Point mutants of a minibinder against endoribonuclease YbeY

The starting design is a 69-residue helical minibinder that rests its first and third helices against endoribonuclease YbeY from Coprothermobacter. All structures and mutational effects described here come from computational prediction, not measurement.

Target sequence: MIDVGKEVPVPRGAIKLTKNTLKFLLSKFGLENKDVSVYFCNERTIIDLNTQYRFNEEPTDVLSFTGEGDFLGEIIICVPVALRQAEESGVDWQVEFAMLIVHSFLHLLGYDDETEEGFAEMVEVQNKLLKELGYEESSIGRLIPNSR

Starting binder sequence: LEYIKFMRAVILQRLGDGERGKEIRAILAEIEREMEEVYGNPNSSQEEKDEVSRKATKTLHEIIAELAQ

Predicted starting complex, target first:
Amino acid sequence: MIDVGKEVPVPRGAIKLTKNTLKFLLSKFGLENKDVSVYFCNERTIIDLNTQYRFNEEPTDVLSFTGEGDFLGEIIICVPVALRQAEESGVDWQVEFAMLIVHSFLHLLGYDDETEEGFAEMVEVQNKLLKELGYEESSIGRLIPNSR
Amino acid sequence: LEYIKFMRAVILQRLGDGERGKEIRAILAEIEREMEEVYGNPNSSQEEKDEVSRKATKTLHEIIAELAQ
């Protein structure tokens, strides 16, 4: 089950894009019977969560929290930051949101970007998934969210 | 579990002392009671844990979205 909540306005079609992207990812990894949640928030909420979780007071575009059992976890996307990142990268918001969702989903599966080798593998898998979703490699502005 | 704890802390930081704040504190207390009932019981299944956590998360999201208004 894919649950999507929000506290701020999102671009038109963002909820549908999110559900479709996660449905693709769940199918690709054989996890169709798992649950995942996405929450779209403002800068205040993601800063507060980041402070509680990581002791980091800077705004970020995304956070992920691994779940248990059949619940893969929570993906928290800061809409104002994500839209700003898309503009700065010169990509459509759909590309940026898809990248954040794919990246965060891989983190929920246990992909590790703390080592140089793990980072390279994660980026390679991420780019392959985005290409399969129909995004051109040249339209992907950046490969890693700011909040690794 | 950790997300629920962190989001609860965020909500508590934003609550005022008025009637709605009191109502939300009561809701948070009920979430904690329900979570403890399931997670504190060694016989609880993983499915029961998943369900109580999903319910708690949805409620926390509804509360924080209200407070963001």
């Amino acid at each position: 089950m894919i649950d999507v909540g929000k506290e701020v306005p999102v671009p038109r079609g963002a909820i549908k894009l999110t559900k479709n992207t996660l449905k693709f990812l769940l199918s690709k990894f054989g996890l169709e019977n798992k649950d995942v949640s996405v929450y779209f928030c403002n800068e205040r909420t993601i800063i507060d969560l980041n402070t509680q979780y990581r002791f980091n007071e800077e705004p970020t575009d995304v956070l992920s929290f691994t779940g248990e059992g059949d619940f893969l976890g929570e993906i928290i996307i800061c809409v104002p930051v994500a839209l700003r990142q898309a503009e700065e990268s010169g990509v459509d918001w759909q590309v940026e949101f898809a990248m954040l969702i794919v990246h965060s989903f891989l983190h929920l599966l246990g992909y590790d970007d703390e080592t140089e080798e793990g980072f390279a593998e994660m980026v390679e898998v991420q780019n392959k998934l985005l290409k399969e979703l129909g995004y051109e490699e040249s339209s992907i502005g950046r490969l890693i969210p700011n909040s690794r | 579990l950790e997300y629920i704890k962190f989001m609860r802390a965020v909500i508590l930081q934003r609550l005022g002392d008025g009637e709605r704040g009191k109502e939300i504190r009561a809701i948070l207390a009920e979430i904690e009671r329900e979570m403890e009932e399931v997670y504190g019981n060694p016989n609880s299944s993983q499915e029961e844990k998943d369900e109580v956590s999903r319910k708690a998360t949805k409620t926390l999201h509804e509360i924080i979205a209200e407070l963001a208004q």

On binder helix 1, Tyr3, Phe6, Met7, Ala9 and Val10 cover a patch that includes target Leu49, Gln52, Tyr53 and Phe65, and Arg14 forms a salt bridge with target Asp48. On helix 3, Arg54 pairs with target Asp35, while His61 and Ile64 lie against target Tyr39. Each mutant is made from, and compared with, the best binder so far, called the parent.

1. Mutating serine 53 to arginine yields a binder predicted to grip the target more firmly than the parent. The serine, on helix 3, has no stable partner, whereas the arginine reaches target Phe71 and forms a salt bridge with target Asp35. Its length and positive charge probably suit this pairing of an aromatic ring and a carboxylate. Elsewhere, binder Tyr3 trades target Leu49 and Ile76 for Phe71, and binder Asp50 now lies near the like-charged Asp35. Arg53 is carried forward.

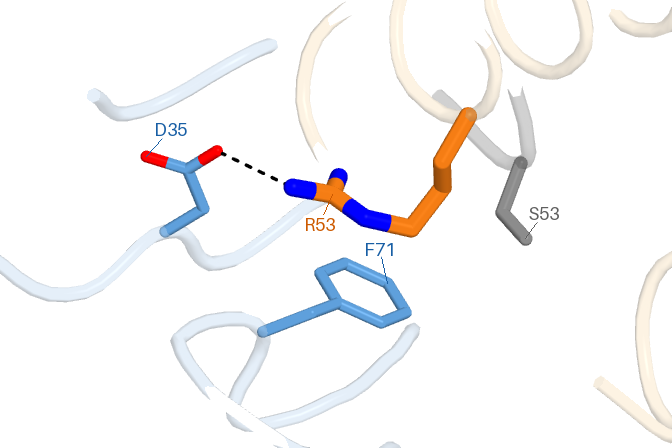
Serine 53 (gray) to arginine (orange), with target Asp35 and Phe71 in blue. Only one of the repeated predictions is pictured each time, with dashes for its possible hydrogen bonds; the description keeps to bonds found in a majority of the models.

2. Carrying phenylalanine 6 to alanine, the binder improves in predicted binding. The phenylalanine, on helix 1, touches target Gln52, Tyr53 and Phe65, and the alanine keeps only Phe65. Lost contacts do not by themselves explain a gain, but the bulky ring may fit this part of the surface poorly. Ala6 is kept.

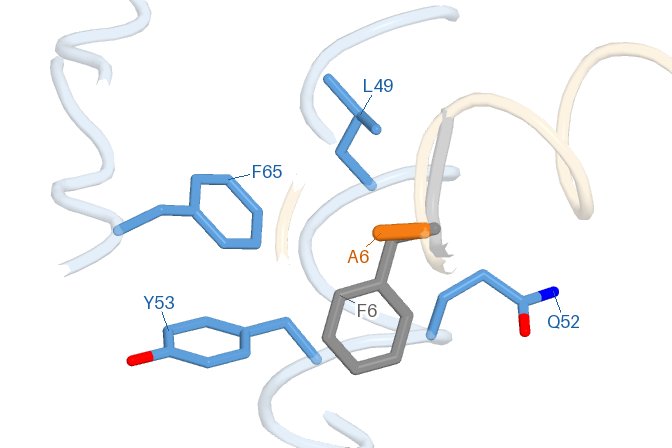
Phenylalanine 6 to alanine, with target Leu49, Gln52, Tyr53 and Phe65.

3. For arginine 53 to valine, the computed consequence is much worse binding. Valine still meets target Phe71 but loses both the packing and the salt bridge with target Asp35, and a few contacts elsewhere also lapse. Hydrophobic contact with Phe71 appears to be no substitute for a long, charged side chain. The parent retains Arg53.

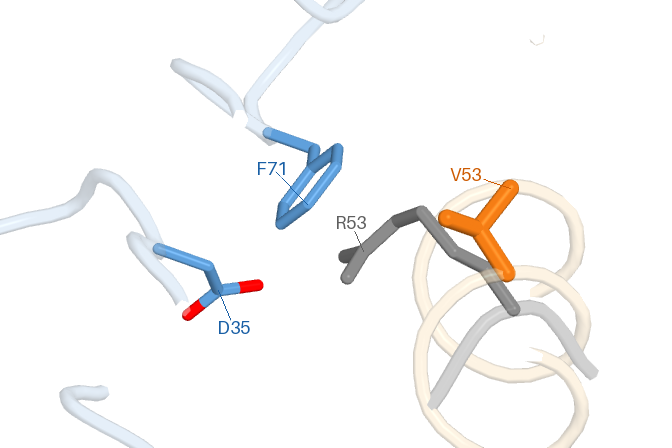
Arginine 53 to valine, with target Asp35 and Phe71.

4. If the binder acquires leucine 1 to phenylalanine, the complex is predicted to be less stable. The N-terminal leucine rests on Glu68 in a target loop, while the phenylalanine finds no lasting contact. Binder Tyr3 also shifts from target Phe71 back to Leu49 and Ile76, so the cost may reflect a change in how helix 1 sits. Leu1 stays.

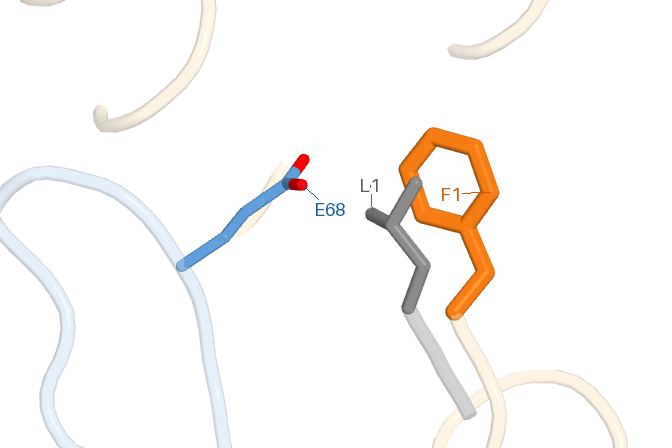
Leucine 1 to phenylalanine, with target Glu68.

5. Arginine 14 to leucine is expected to weaken the complex. The arginine, on helix 1, makes a hydrogen bond to Thr45 and a salt bridge with Asp48, both on a target helix. Leucine can form neither and only grazes target Arg44 and Asp48. Loss of these polar interactions is the likely cause, and Arg14 is retained.

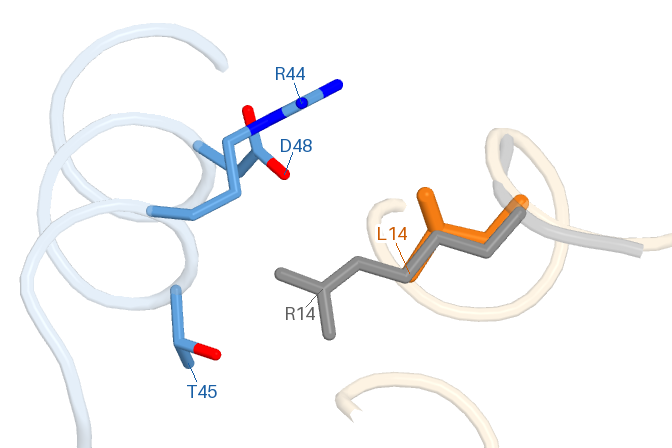
Arginine 14 to leucine, with target Arg44, Thr45 and Asp48.

6. After mutation of tyrosine 3 to histidine, modelled binding is better than that of the parent. Both rings lie against target Phe65, Phe71 and Glu74, so no new partner accounts for the difference. A smaller polar side chain may fit more easily among two aromatic rings and a carboxylate. His3 is carried forward.

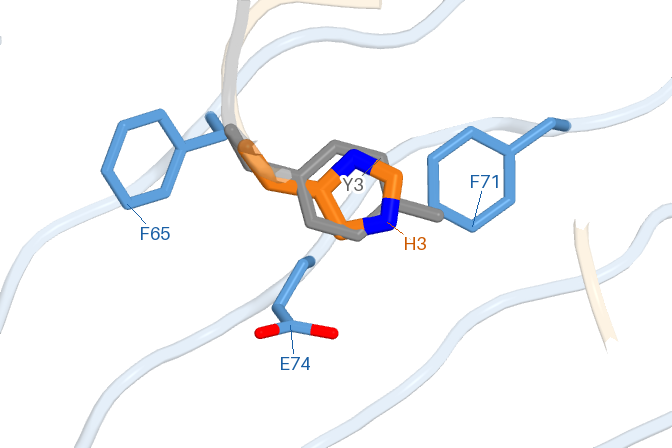
Tyrosine 3 to histidine, with target Phe65, Phe71 and Glu74.

7. Changing isoleucine 64 to leucine gives a binder predicted to hold the target more tightly. Either residue packs from helix 3 against Tyr39 on a target strand, leaving the gain unexplained by contacts. Leucine generally favors helices more than the beta-branched isoleucine does, which may contribute. Leu64 becomes part of the parent.

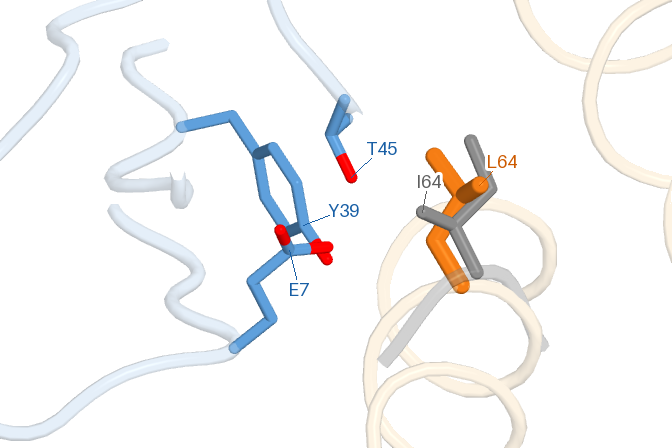
Isoleucine 64 to leucine, with target Glu7, Tyr39 and Thr45.

8. With alanine 6 to glutamine, the binder is essentially unchanged in predicted binding. Glutamine keeps the contact with target Phe65. Nearby, binder Glu2 moves from target Tyr53 to Phe65, and binder Ala9 loses target Gln52. The position seems to accept a longer, flexible side chain more readily than the rigid phenylalanine ring. Ala6 remains.

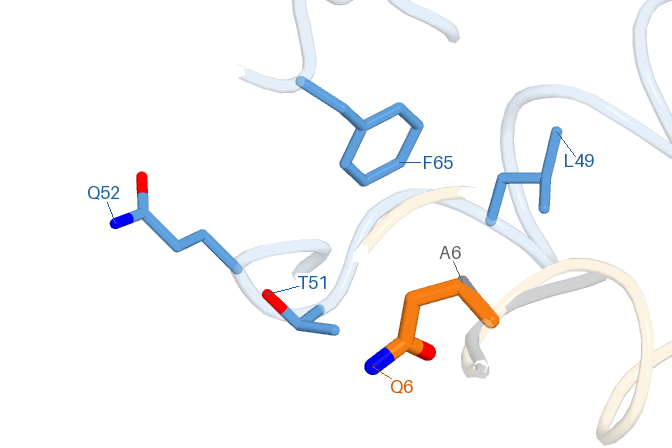
Alanine 6 to glutamine, with target Leu49, Thr51, Gln52 and Phe65.

9. In the case of leucine 1 to arginine, computed binding holds at about the parent's level. Leucine packs against target Glu68, whereas arginine only brushes it and forms no salt bridge despite its opposite charge. Close contact with Glu68 thus seems dispensable, and its loss is unlikely to be the whole explanation for the phenylalanine mutant. The mutation is not kept.

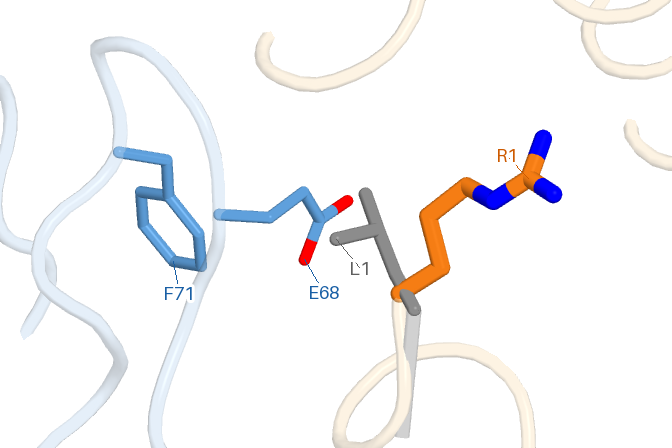
Leucine 1 to arginine, with target Glu68 and Phe71.

10. If binder tyrosine 39 is mutated to arginine, the complex is predicted to be about as stable as before. This helix 2 tyrosine makes only marginal contact with target Glu68, and the arginine has no consistent partner, as befits a position at the edge of the interface. Binder Gln46 loses its contact with target Asp70 at no evident cost. The parent keeps its tyrosine.

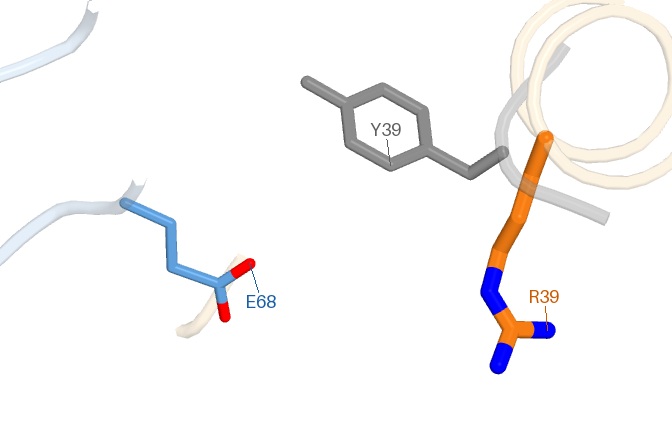
Binder tyrosine 39 to arginine, with target Glu68.

11. Glutamine 13 to lysine is expected to leave the strength of the complex about the same. A glancing contact from helix 1 to target Gln52 gives way to a salt bridge with target Asp48. That carboxylate already pairs with binder Arg14, which may be why a second positive charge adds little. Gln13 stays.

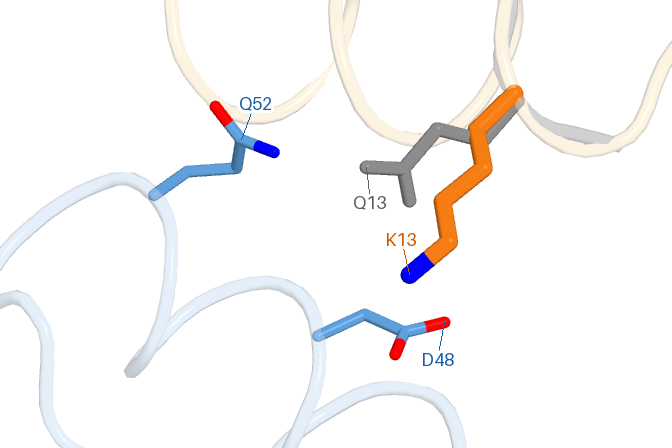
Glutamine 13 to lysine, with target Asp48 and Gln52.

12. Following histidine 3 to asparagine, predicted binding is on par with that of the parent. Asparagine preserves the contacts with target Phe65, Phe71 and Glu74 and adds a hydrogen bond to Glu74. The new bond may do little more than replace those that both groups would make with water. His3 is retained.

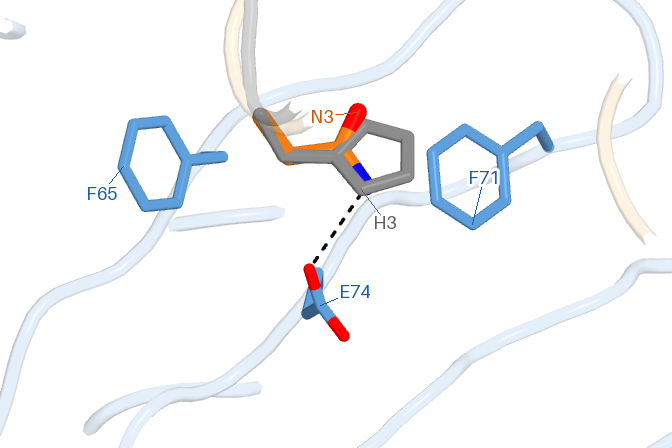
Histidine 3 to asparagine, with target Phe65, Phe71 and Glu74.

13. Mutating alanine 9 to tyrosine yields a binder modelled to grip about as firmly as the parent. The alanine, on helix 1, touches target Gln52, but the tyrosine settles on no target residue, and binder Glu2 loses target Tyr53. Both contacts also vanish without penalty in mutant 8, suggesting that they contribute little. Ala9 remains.

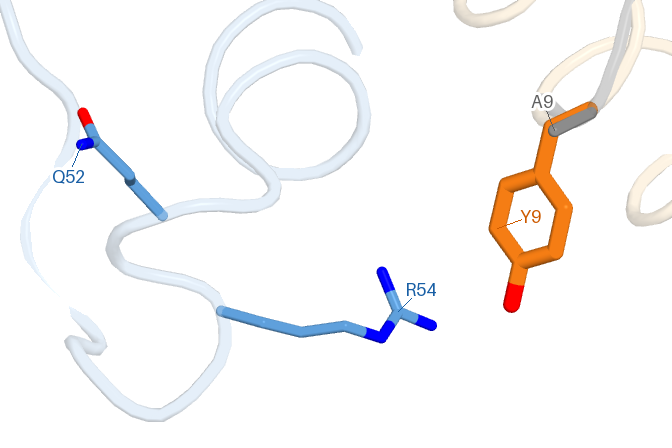
Alanine 9 to tyrosine, with target Gln52 and Arg54.

14. Carrying valine 10 to tyrosine, the binder is impaired in predicted binding. The tyrosine keeps valine's contacts with target Asp48 and Leu49 and adds packing and a hydrogen bond to target Thr45. However, binder Arg14, one helical turn away, loses those same interactions with Thr45. The large ring probably displaces a useful neighbor, and a new hydrogen bond from binder Glu2 to target Tyr53 does not make up the difference. Val10 is kept.

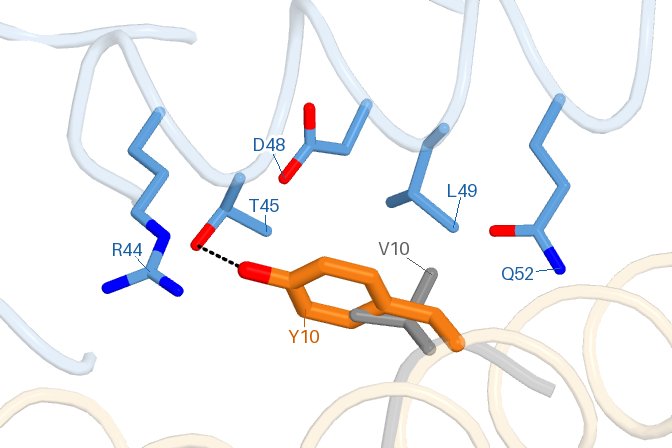
Valine 10 to tyrosine, with target Arg44, Thr45, Asp48, Leu49 and Gln52.

15. For glutamine 46 to glutamate, the computed result is little change in binding. Both residues lie against Asp70 in a target loop. The glutamate gains a modelled hydrogen bond to the Asp70 backbone but brings two negative charges together, and these effects may cancel. Gln46 stays.

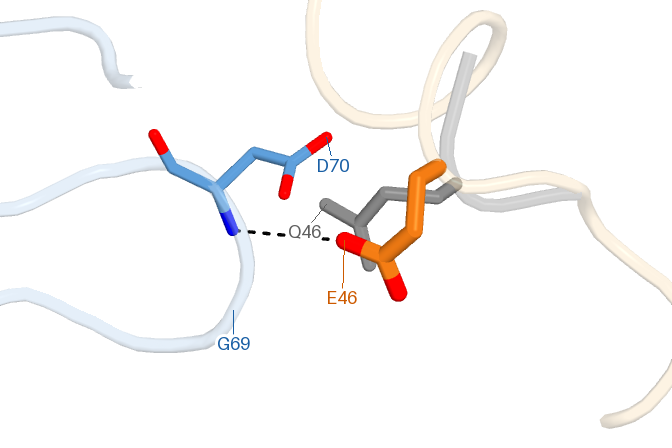
Glutamine 46 to glutamate, with target Gly69 and Asp70.

16. If the binder takes on histidine 3 to glutamine, the complex is expected to remain about as stable. Glutamine meets the same target residues, Phe65, Phe71 and Glu74. Together with the asparagine mutant, this suggests that the site suits a medium-sized polar side chain and does not require a ring. The parent keeps His3.

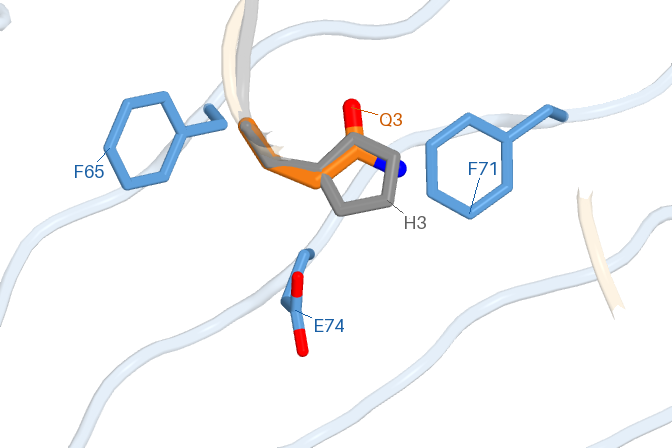
Histidine 3 to glutamine, with target Phe65, Phe71 and Glu74.

The best design overall is mutant 7, which combines tyrosine 3 to histidine, phenylalanine 6 to alanine, serine 53 to arginine and isoleucine 64 to leucine. It is predicted to bind far better than the starting design, and its interface is modelled with confidence.

Final binder sequence: LEHIKAMRAVILQRLGDGERGKEIRAILAEIEREMEEVYGNPNSSQEEKDEVRRKATKTLHEILAELAQ

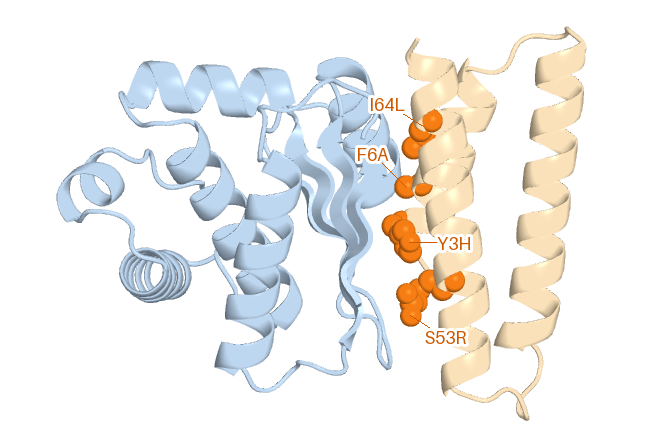
The final complex, with the target in pale blue, the binder in pale orange and the side chains that differ from the start as orange spheres.

Against this target, the predictions favor a long, positively charged side chain on each contacting helix: binder Arg53 at target Asp35 and Phe71, and binder Arg14 at target Thr45 and Asp48. Binder Arg54 and His61 also engage the target, but their contributions are untested. Leucine is preferred to isoleucine at binder position 64, against target Tyr39. Along helix 1, modest size is favored, with histidine, asparagine or glutamine at position 3, alanine or glutamine at 6, and valine at 10.

The predictions argue against replacing Arg14 or Arg53 with a shorter hydrophobic residue, and against phenylalanine at binder positions 1 and 6 or tyrosine at 3 and 10. They show no clear benefit from the charges introduced at positions 1, 13, 39 and 46.